Biochemist: The target is an SCP domain-containing protein from Aphanomyces.

Target sequence: MTSIPPKPTDSPPSPSTPSTGTPSPYPSPSSLAPPTGMGMKDQLLYQTNKIRAAHKVGPVVWDEELAGRLQRYASTCPGFHHGGVDGNQNLATYDSCGPGKKDTNCLKKAGAAWMWYMVEEKKWNYDTNKCNGKWLECGHFANLMNLKNTAIGCGWSECGDGNFVWCNYISDGADTTIARLSGMTKEELKASLTS

Starting binder sequence: QLSPELARAAKILANFIEEFYGPDDDDDLDDDELDSRANEILEDFVDTSWGELLGDDEDATYEFPGGAVVKLSELKSMIKEILKR

The two are predicted to dock like this:
């Protein structure tokens, strides 16, 4: 009995659960219903899932651990640069919104998910499942629409050099065999994103 | 010398162009190619950004987040200038 085990110095395990739930392969009512919240998280998650559903792609869930990592990066005020978390990342500017801001409801306008979709969807070849141009010209669309995405997390900043949002996607691989938009126009889809 | 509002607007636009179009396609554009590319970028930016389009076609203005207001013709000229860099 010449050594004493190290004394436990930590708190009991917290019941905190990472949001690692697997998206349903089929859209659920909650992923298609407008959120009750009015913040950037609510906008990003809702509009991402609404766009995915319009192309018959299953929903993603919000991953709080991923979002926390991205928010820590965003809070360093890094400028308009990819970073913070490796992997499939989309970056955009955004306009300030949410509770306590001038525009209190982020759901009033289509946000970064629409920008990532709309700029690049017209460059996507649905017959070959490839970009008609260089991958850079479709990379945001492909990241958004990847059928293997299970989760999304985002961070955003309002620093002196601009307002920027970073979203990463967690996926079980790559599958971009995306169905064409049907049964509505892109204008109708855009309108369906806002309250 | 650009006003602070216009400088911020130019940076927003430059960030958009860099992120979605990249530098690889800006080499050796002739005037017609530059004009066509600028029109594509203009349409995409106006449709997808949070700014506000006000007024009719030739007199329309775009209000950037943060308040700078430019005519669409001036916005297109800004795009062309960024593409030439």
């Amino acid at each position: 009995m010449t050594s004493i085990p190290p004394k436990p110095t930590d708190s009991p395990p917290s019941p905190s659960t990472p949001s690692t739930g697997t998206p349903s392969p089929y859209p659920s009512p909650s992923s298609l219903a407008p959120p009750t919240g009015m913040g950037m998280k609510d906008q990003l998650l809702y509009q991402t899932n609404k766009i995915r559903a319009a192309h018959k792609v299953g929903p993603v869930v919000w991953d709080e651990e991923l979002a926390g990592r991205l928010q820590r990066y965003a809070s360093t005020c890094p400028g308009f640069h990819h970073g913070g978390v490796d992997g499939n990342q989309n970056l955009a500017t955004y306009d300030s919104c949410g509770p306590g801001k001038k525009d209190t409801n982020c759901l009033k306008k289509a946000g970064a998910a629409w920008m990532w979709y709309m700029v690049e969807e017209k460059k996507w070849n649905y017959d070959t499942n490839k970009c008609n141009g260089k991958w850079l010209e479709c990379g945001h669309f492909a990241n958004l629409m990847n059928l293997k995405n299970t989760a999304i997390g985002c961070g955003w900043s309002e620093c002196g050099d601009g307002n920027f949002v970073w979203c990463n996607y967690i996926s079980d691989g790559a599958d971009t065999t995306i169905a064409r938009l049907s049964g509505m126009t892109k204008e109708e889809l855009k309108a369906s994103l806002t309250s | 010398q650009l006003s602070p509002e216009l400088a911020r607007a130019a940076k927003i636009l430059a960030n958009f162009i860099e992120e979605f179009y990249g530098p690889d396609d800006d080499d050796d554009l002739d005037d017609d190619e530059l004009d066509s590319r600028a029109n594509e970028i203009l349409e995409d930016f106006v449709d997808t950004s949070w700014g506000e389009l006000l007024g009719d076609d030739e007199d329309a203005t775009y209000e950037f987040p943060g308040g700078a207001v430019v005519k669409l013709s001036e916005l297109k000229s800004m795009i062309k200038e960024i593409l030439k860099r």

Structural biologist: All structures and binding outcomes here are computed predictions, not measurements.

Biochemist: What does P23G/W50Q do to the binder?

Structural biologist: It comes out ahead in the prediction and becomes the parent sequence. Both swaps lie in loops. The binder's W50 lay against the target's Q43, D95, C97 and G111 and hydrogen-bonded with the backbone of K109 and A110; the smaller Q50 rests on target M115 instead. The binder's G23 only grazes target K134, while its S49 gains a hydrogen bond to target K190. Neither swap can take the credit alone.

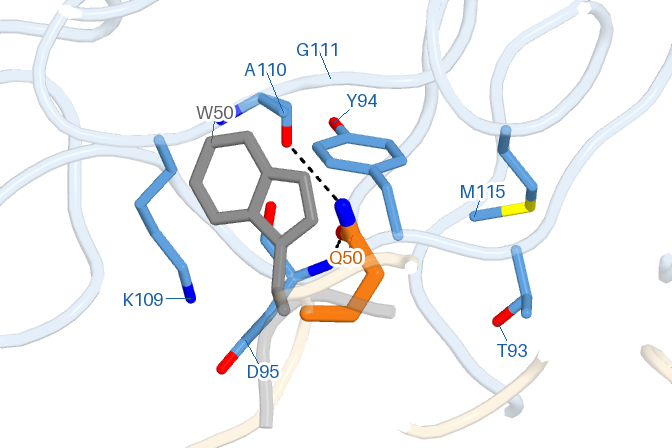
W50Q, with the old side chain gray, the new one orange and target residues blue, including D95, K109, A110 and M115. Only one of the repeated predictions is pictured each time, with dashes for its possible hydrogen bonds; the text goes by what most predictions agree on, which may be fewer bonds.

Biochemist: What about F20M, in the binder's first helix?

Structural biologist: The calculation favors it, so it is carried forward. M20 touches the same target residues as the phenylalanine: M115, W116, V119, E120 and H140. A flexible methionine may fit this largely hydrophobic patch better than a rigid ring. Contacts also shift elsewhere, with the binder's D47 gaining a hydrogen bond to target W114 and its S49 losing the one to K190.

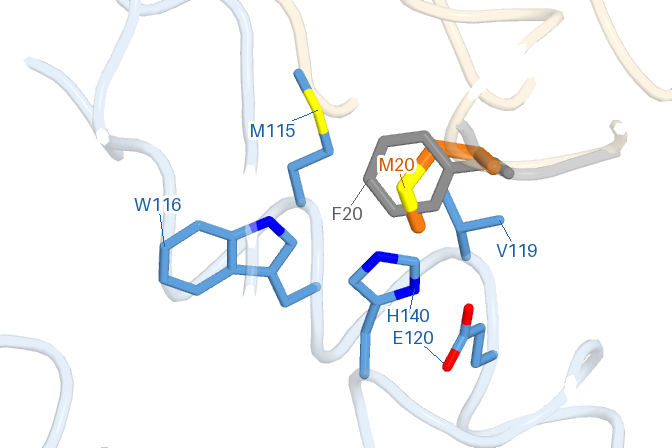
F20M beside target M115, W116, V119, E120 and H140.

Biochemist: And T48A, in the second helix?

Structural biologist: The prediction is essentially unchanged, and the parent stays. Alanine keeps the threonine's packing against target M115 and M118, but the binder's positions 48 and 47 lose their contact and hydrogen bond, respectively, with target W114. A methyl group appears sufficient here.

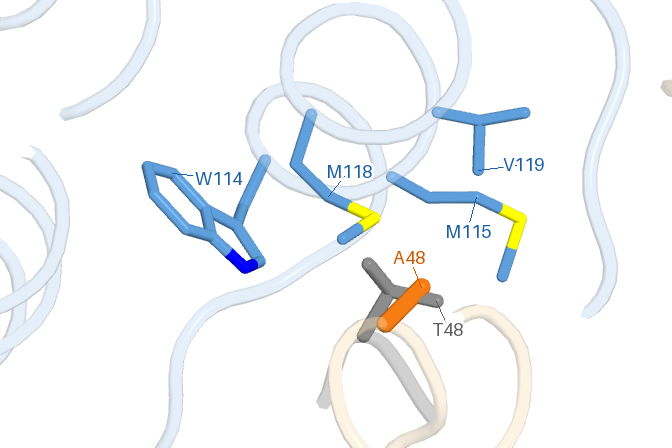
T48A with target W114, M115, M118 and V119.

Biochemist: How does N15M/F16L/E19L fare?

Structural biologist: It falls far behind in the prediction. The pose shifts, and the binder's L16 loses the phenylalanine's contact with target V119. Its M15 still meets target F80. Its L19 packs against target F80, L91 and H140, but cannot make the glutamate's hydrogen bonds to target H82 and H140. That loss is a plausible cause, though the swaps are not separated.

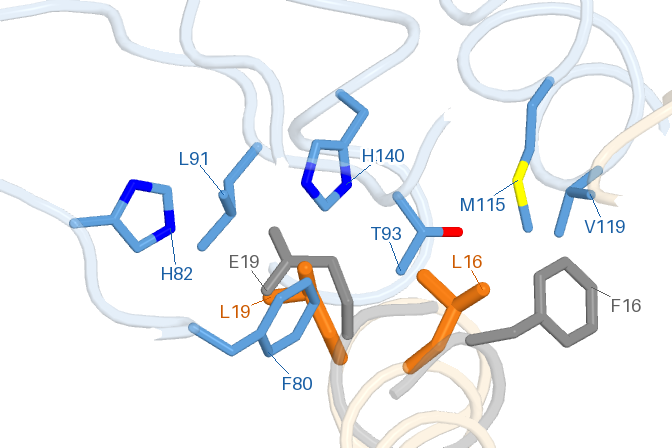
E19L and F16L near target F80, H82, L91, V119 and H140.

Biochemist: What happens with E19K/D47Y?

Structural biologist: This candidate is much less likely to bind, by the model, which finds no reliable placement for it. In the parent, E19 bonds to the target histidines, and D47 forms a salt bridge with target K190. Both carboxylates disappear, and either loss could matter.

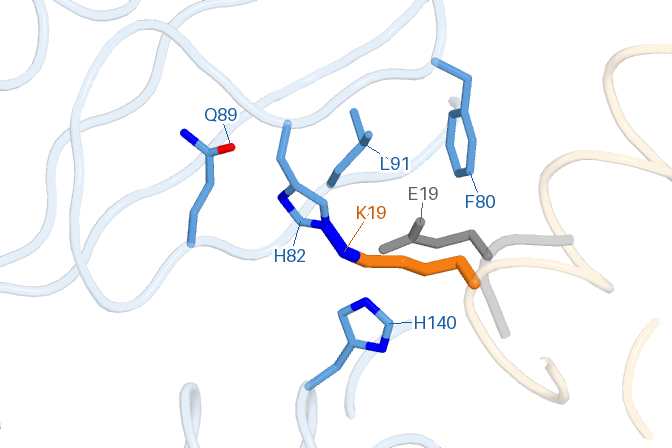
E19K with target F80, H82, L91 and H140.

Biochemist: Does S77K, in the third helix, matter?

Structural biologist: It comes out level with the parent and is not kept. Neither serine nor lysine makes lasting contact with the target, which probably explains the indifference.

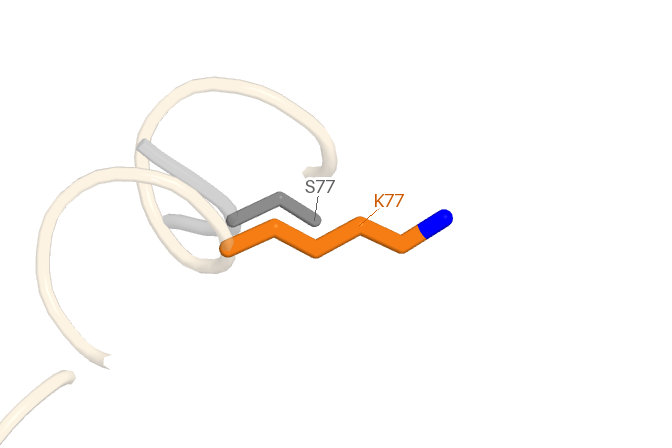
S77K, with no target residue close enough to be drawn.

Biochemist: Where does N15S/D24H/D25Y land?

Structural biologist: The calculation strongly disfavors it. The binder's S15 keeps contact with target F80 and adds T93. In the loop, H24 removes a negative charge near target E137 but finds no stable partner, and Y25 merely brushes target K134, with which D25 formed a salt bridge. Losing that pairing may outweigh any relief from repulsion.

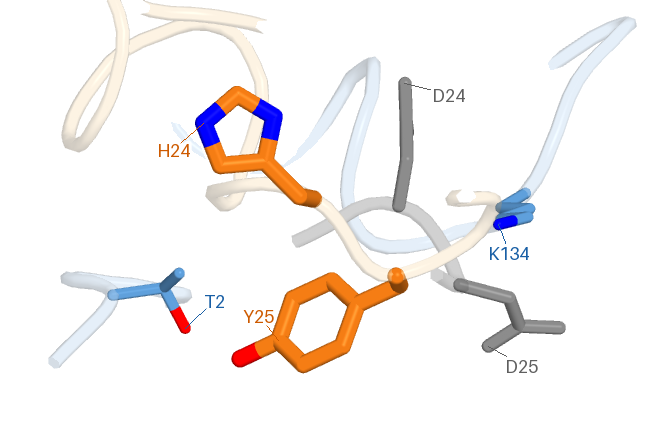
D24H and D25Y with target T2 and K134, the old binder laid onto the new pose.

Biochemist: E19D/E52D keeps both charges. What is the result?

Structural biologist: It comes out far behind in the prediction. The binder's D19 still hydrogen-bonds to target H140 and touches F80, but loses H82 and L91. Its loop residue D52 keeps the salt bridge to target K109 and adds one to K102. I infer that position 19 needs glutamate's reach as well as its charge.

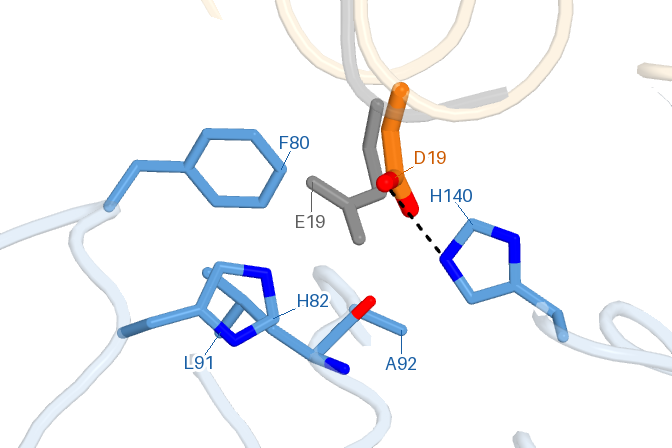
E19D with target F80, H82, L91 and H140.

Biochemist: And R8Y/E19R, both in the first helix?

Structural biologist: Binding becomes much less likely, by the model, and no dependable pose emerges. The parent's R8 forms a salt bridge with target D95 and lies against P99. Tyrosine gives up that charge, while R19 puts a long, positive side chain where glutamate met the histidines.

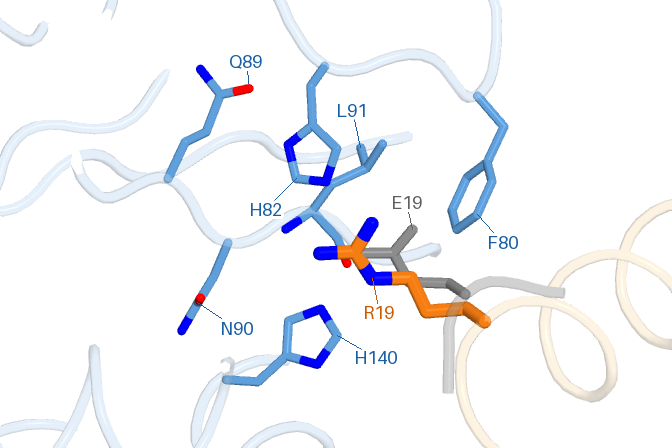
E19R near target F80, H82, Q89 and H140.

Biochemist: What about R8K/E19R?

Structural biologist: It too is heavily disfavored by the calculation, with no trustworthy placement. Lysine preserves the charge that paired with target D95, yet the outcome is the same. That points toward the shared E19R swap, although it never appears alone.

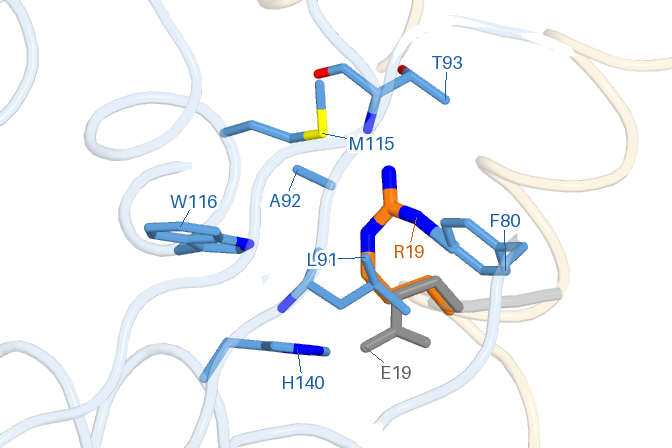
E19R with target F80, L91, W116 and H140.

Biochemist: How does the loop swap Q50F do?

Structural biologist: It comes out behind in the prediction. In the current parent, Q50 touches target D95 and hydrogen-bonds to the backbone of target A110. Phenylalanine trades these for packing against target T93, Y94 and M115. The added hydrophobic contact apparently does not repay the lost polar one.

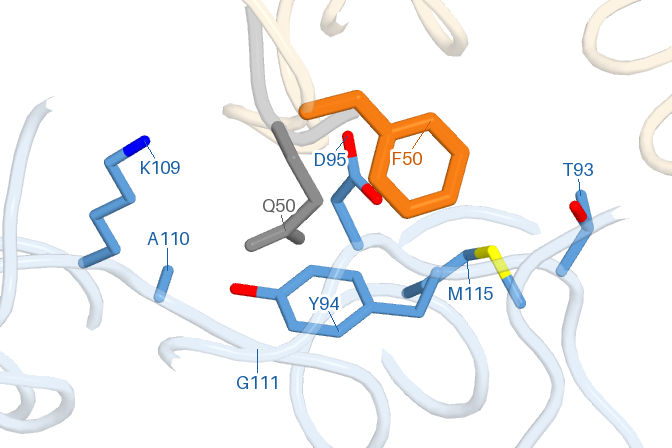
Q50F with target T93, Y94, D95, A110 and M115.

Biochemist: And its neighbor, G51N?

Structural biologist: The calculation disfavors it by a wide margin. Glycine only skims target K109, and asparagine skims K109 and D95, so the contacts do not explain the drop. The loop may need a backbone shape that glycine adopts more easily.

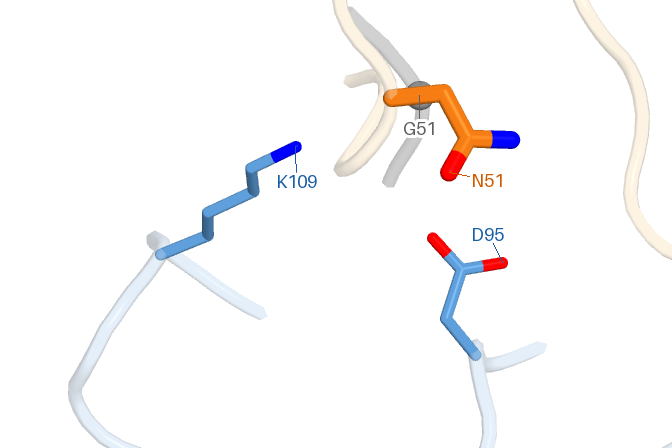
G51N near target D95 and K109.

Biochemist: What comes of T48A/T61P/V69K?

Structural biologist: This candidate is more likely to bind, by the model, and becomes the parent sequence. The binder's A48 again packs against target M115 and M118, without the threonine's contact to W114. Positions 61 and 69, in the binder's strands, have no lasting target contact before or after. Since T48A alone was neutral, the strand swaps may help indirectly, but the contacts do not show how.

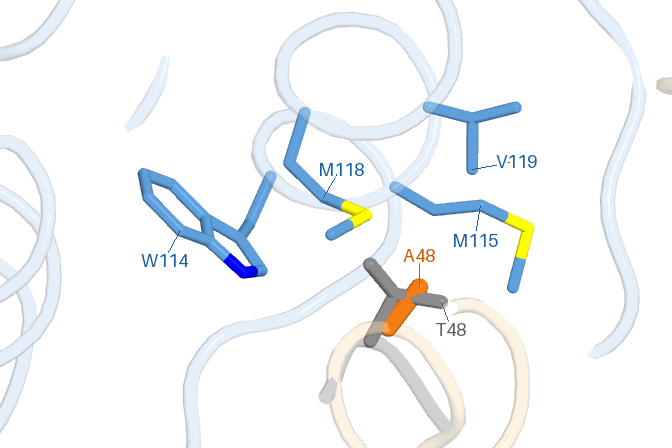
T48A beside target W114, M115, M118 and V119.

Biochemist: How about D44G/Q50H?

Structural biologist: The prediction puts it far behind the new parent. The binder's G44 loses the aspartate's salt bridge to target K122, and glycine may also loosen the second helix. Its H50 keeps target Y94, G111 and K109, but exchanges the glutamine's hydrogen bond to the D95 backbone for one to the A110 backbone. Either swap could be responsible.

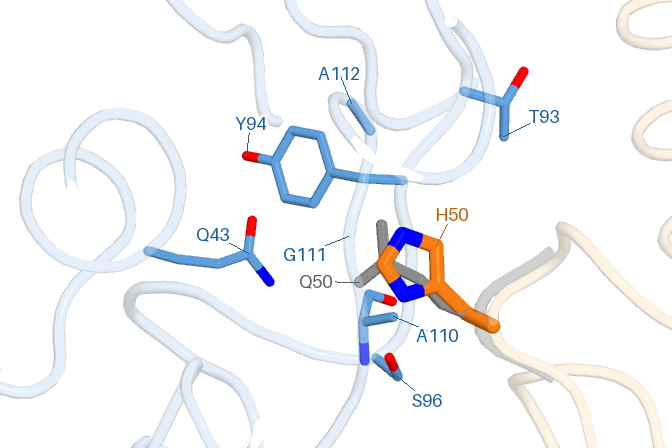
Q50H with target Y94, A110 and G111.

Biochemist: What does D24R/A48F give?

Structural biologist: It is strongly disfavored by the calculation, which cannot place it with confidence. In this parent, D24 forms a salt bridge with target K123, which arginine could repel. Phenylalanine may also be too bulky where A48 sits against target M115 and M118.

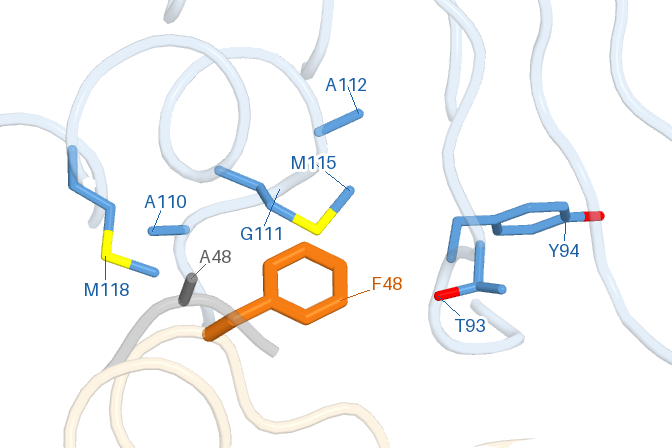
A48F near target Y94, A112, M115 and M118.

Biochemist: And D24S?

Structural biologist: It roughly ties in the prediction, so the parent stays. Serine gives up the salt bridge to target K123, but also removes the like charge beside target E137, which it now only grazes. Those effects may cancel.

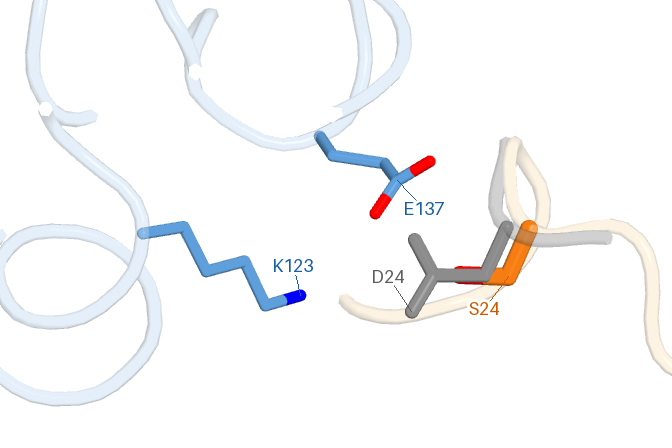
D24S with target K123 and E137.

Biochemist: Which design is best overall?

Structural biologist: The one carrying F20M/P23G/T48A/W50Q/T61P/V69K. It comes out far ahead of the start in the prediction, with a confidently modelled interface.

Final binder sequence: QLSPELARAAKILANFIEEMYGGDDDDDLDDDELDSRANEILEDFVDASQGELLGDDEDAPYEFPGGAKVKLSELKSMIKEILKR

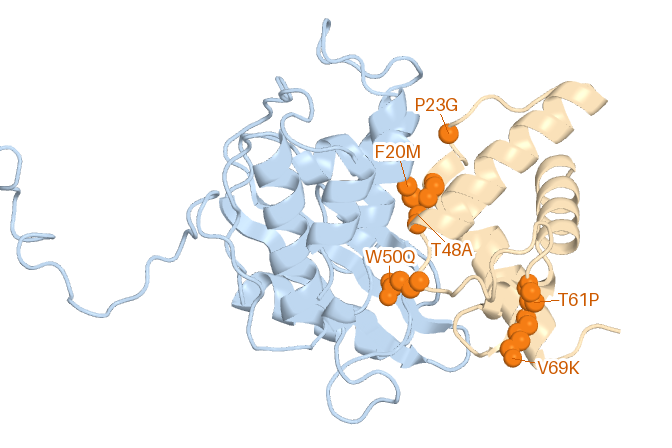
The final complex, with the target pale blue, the binder pale orange and side chains that differ from the start as orange spheres.

Biochemist: So what does this target want from a binder?

Structural biologist: The predictions favor hydrophobic packing around the target's M115, W116, M118 and V119, supplied by the binder's F16, M20, Y21 and a small residue at 48. They favor glutamate at binder position 19, reaching target H82 and H140, and acids at 44 and 47, facing target K122 and K190. In the binder's loop, they prefer glutamine at 50, bonding to the target backbone, and glycine at 51. Binder position 24 tolerates serine, and 77 tolerates lysine.

The clearest single swaps to avoid are Q50F and G51N. Every candidate replacing E19 also falls far behind in the prediction, as do those replacing D25, D44 or D47 or placing phenylalanine at 48, though each of these comes with other swaps.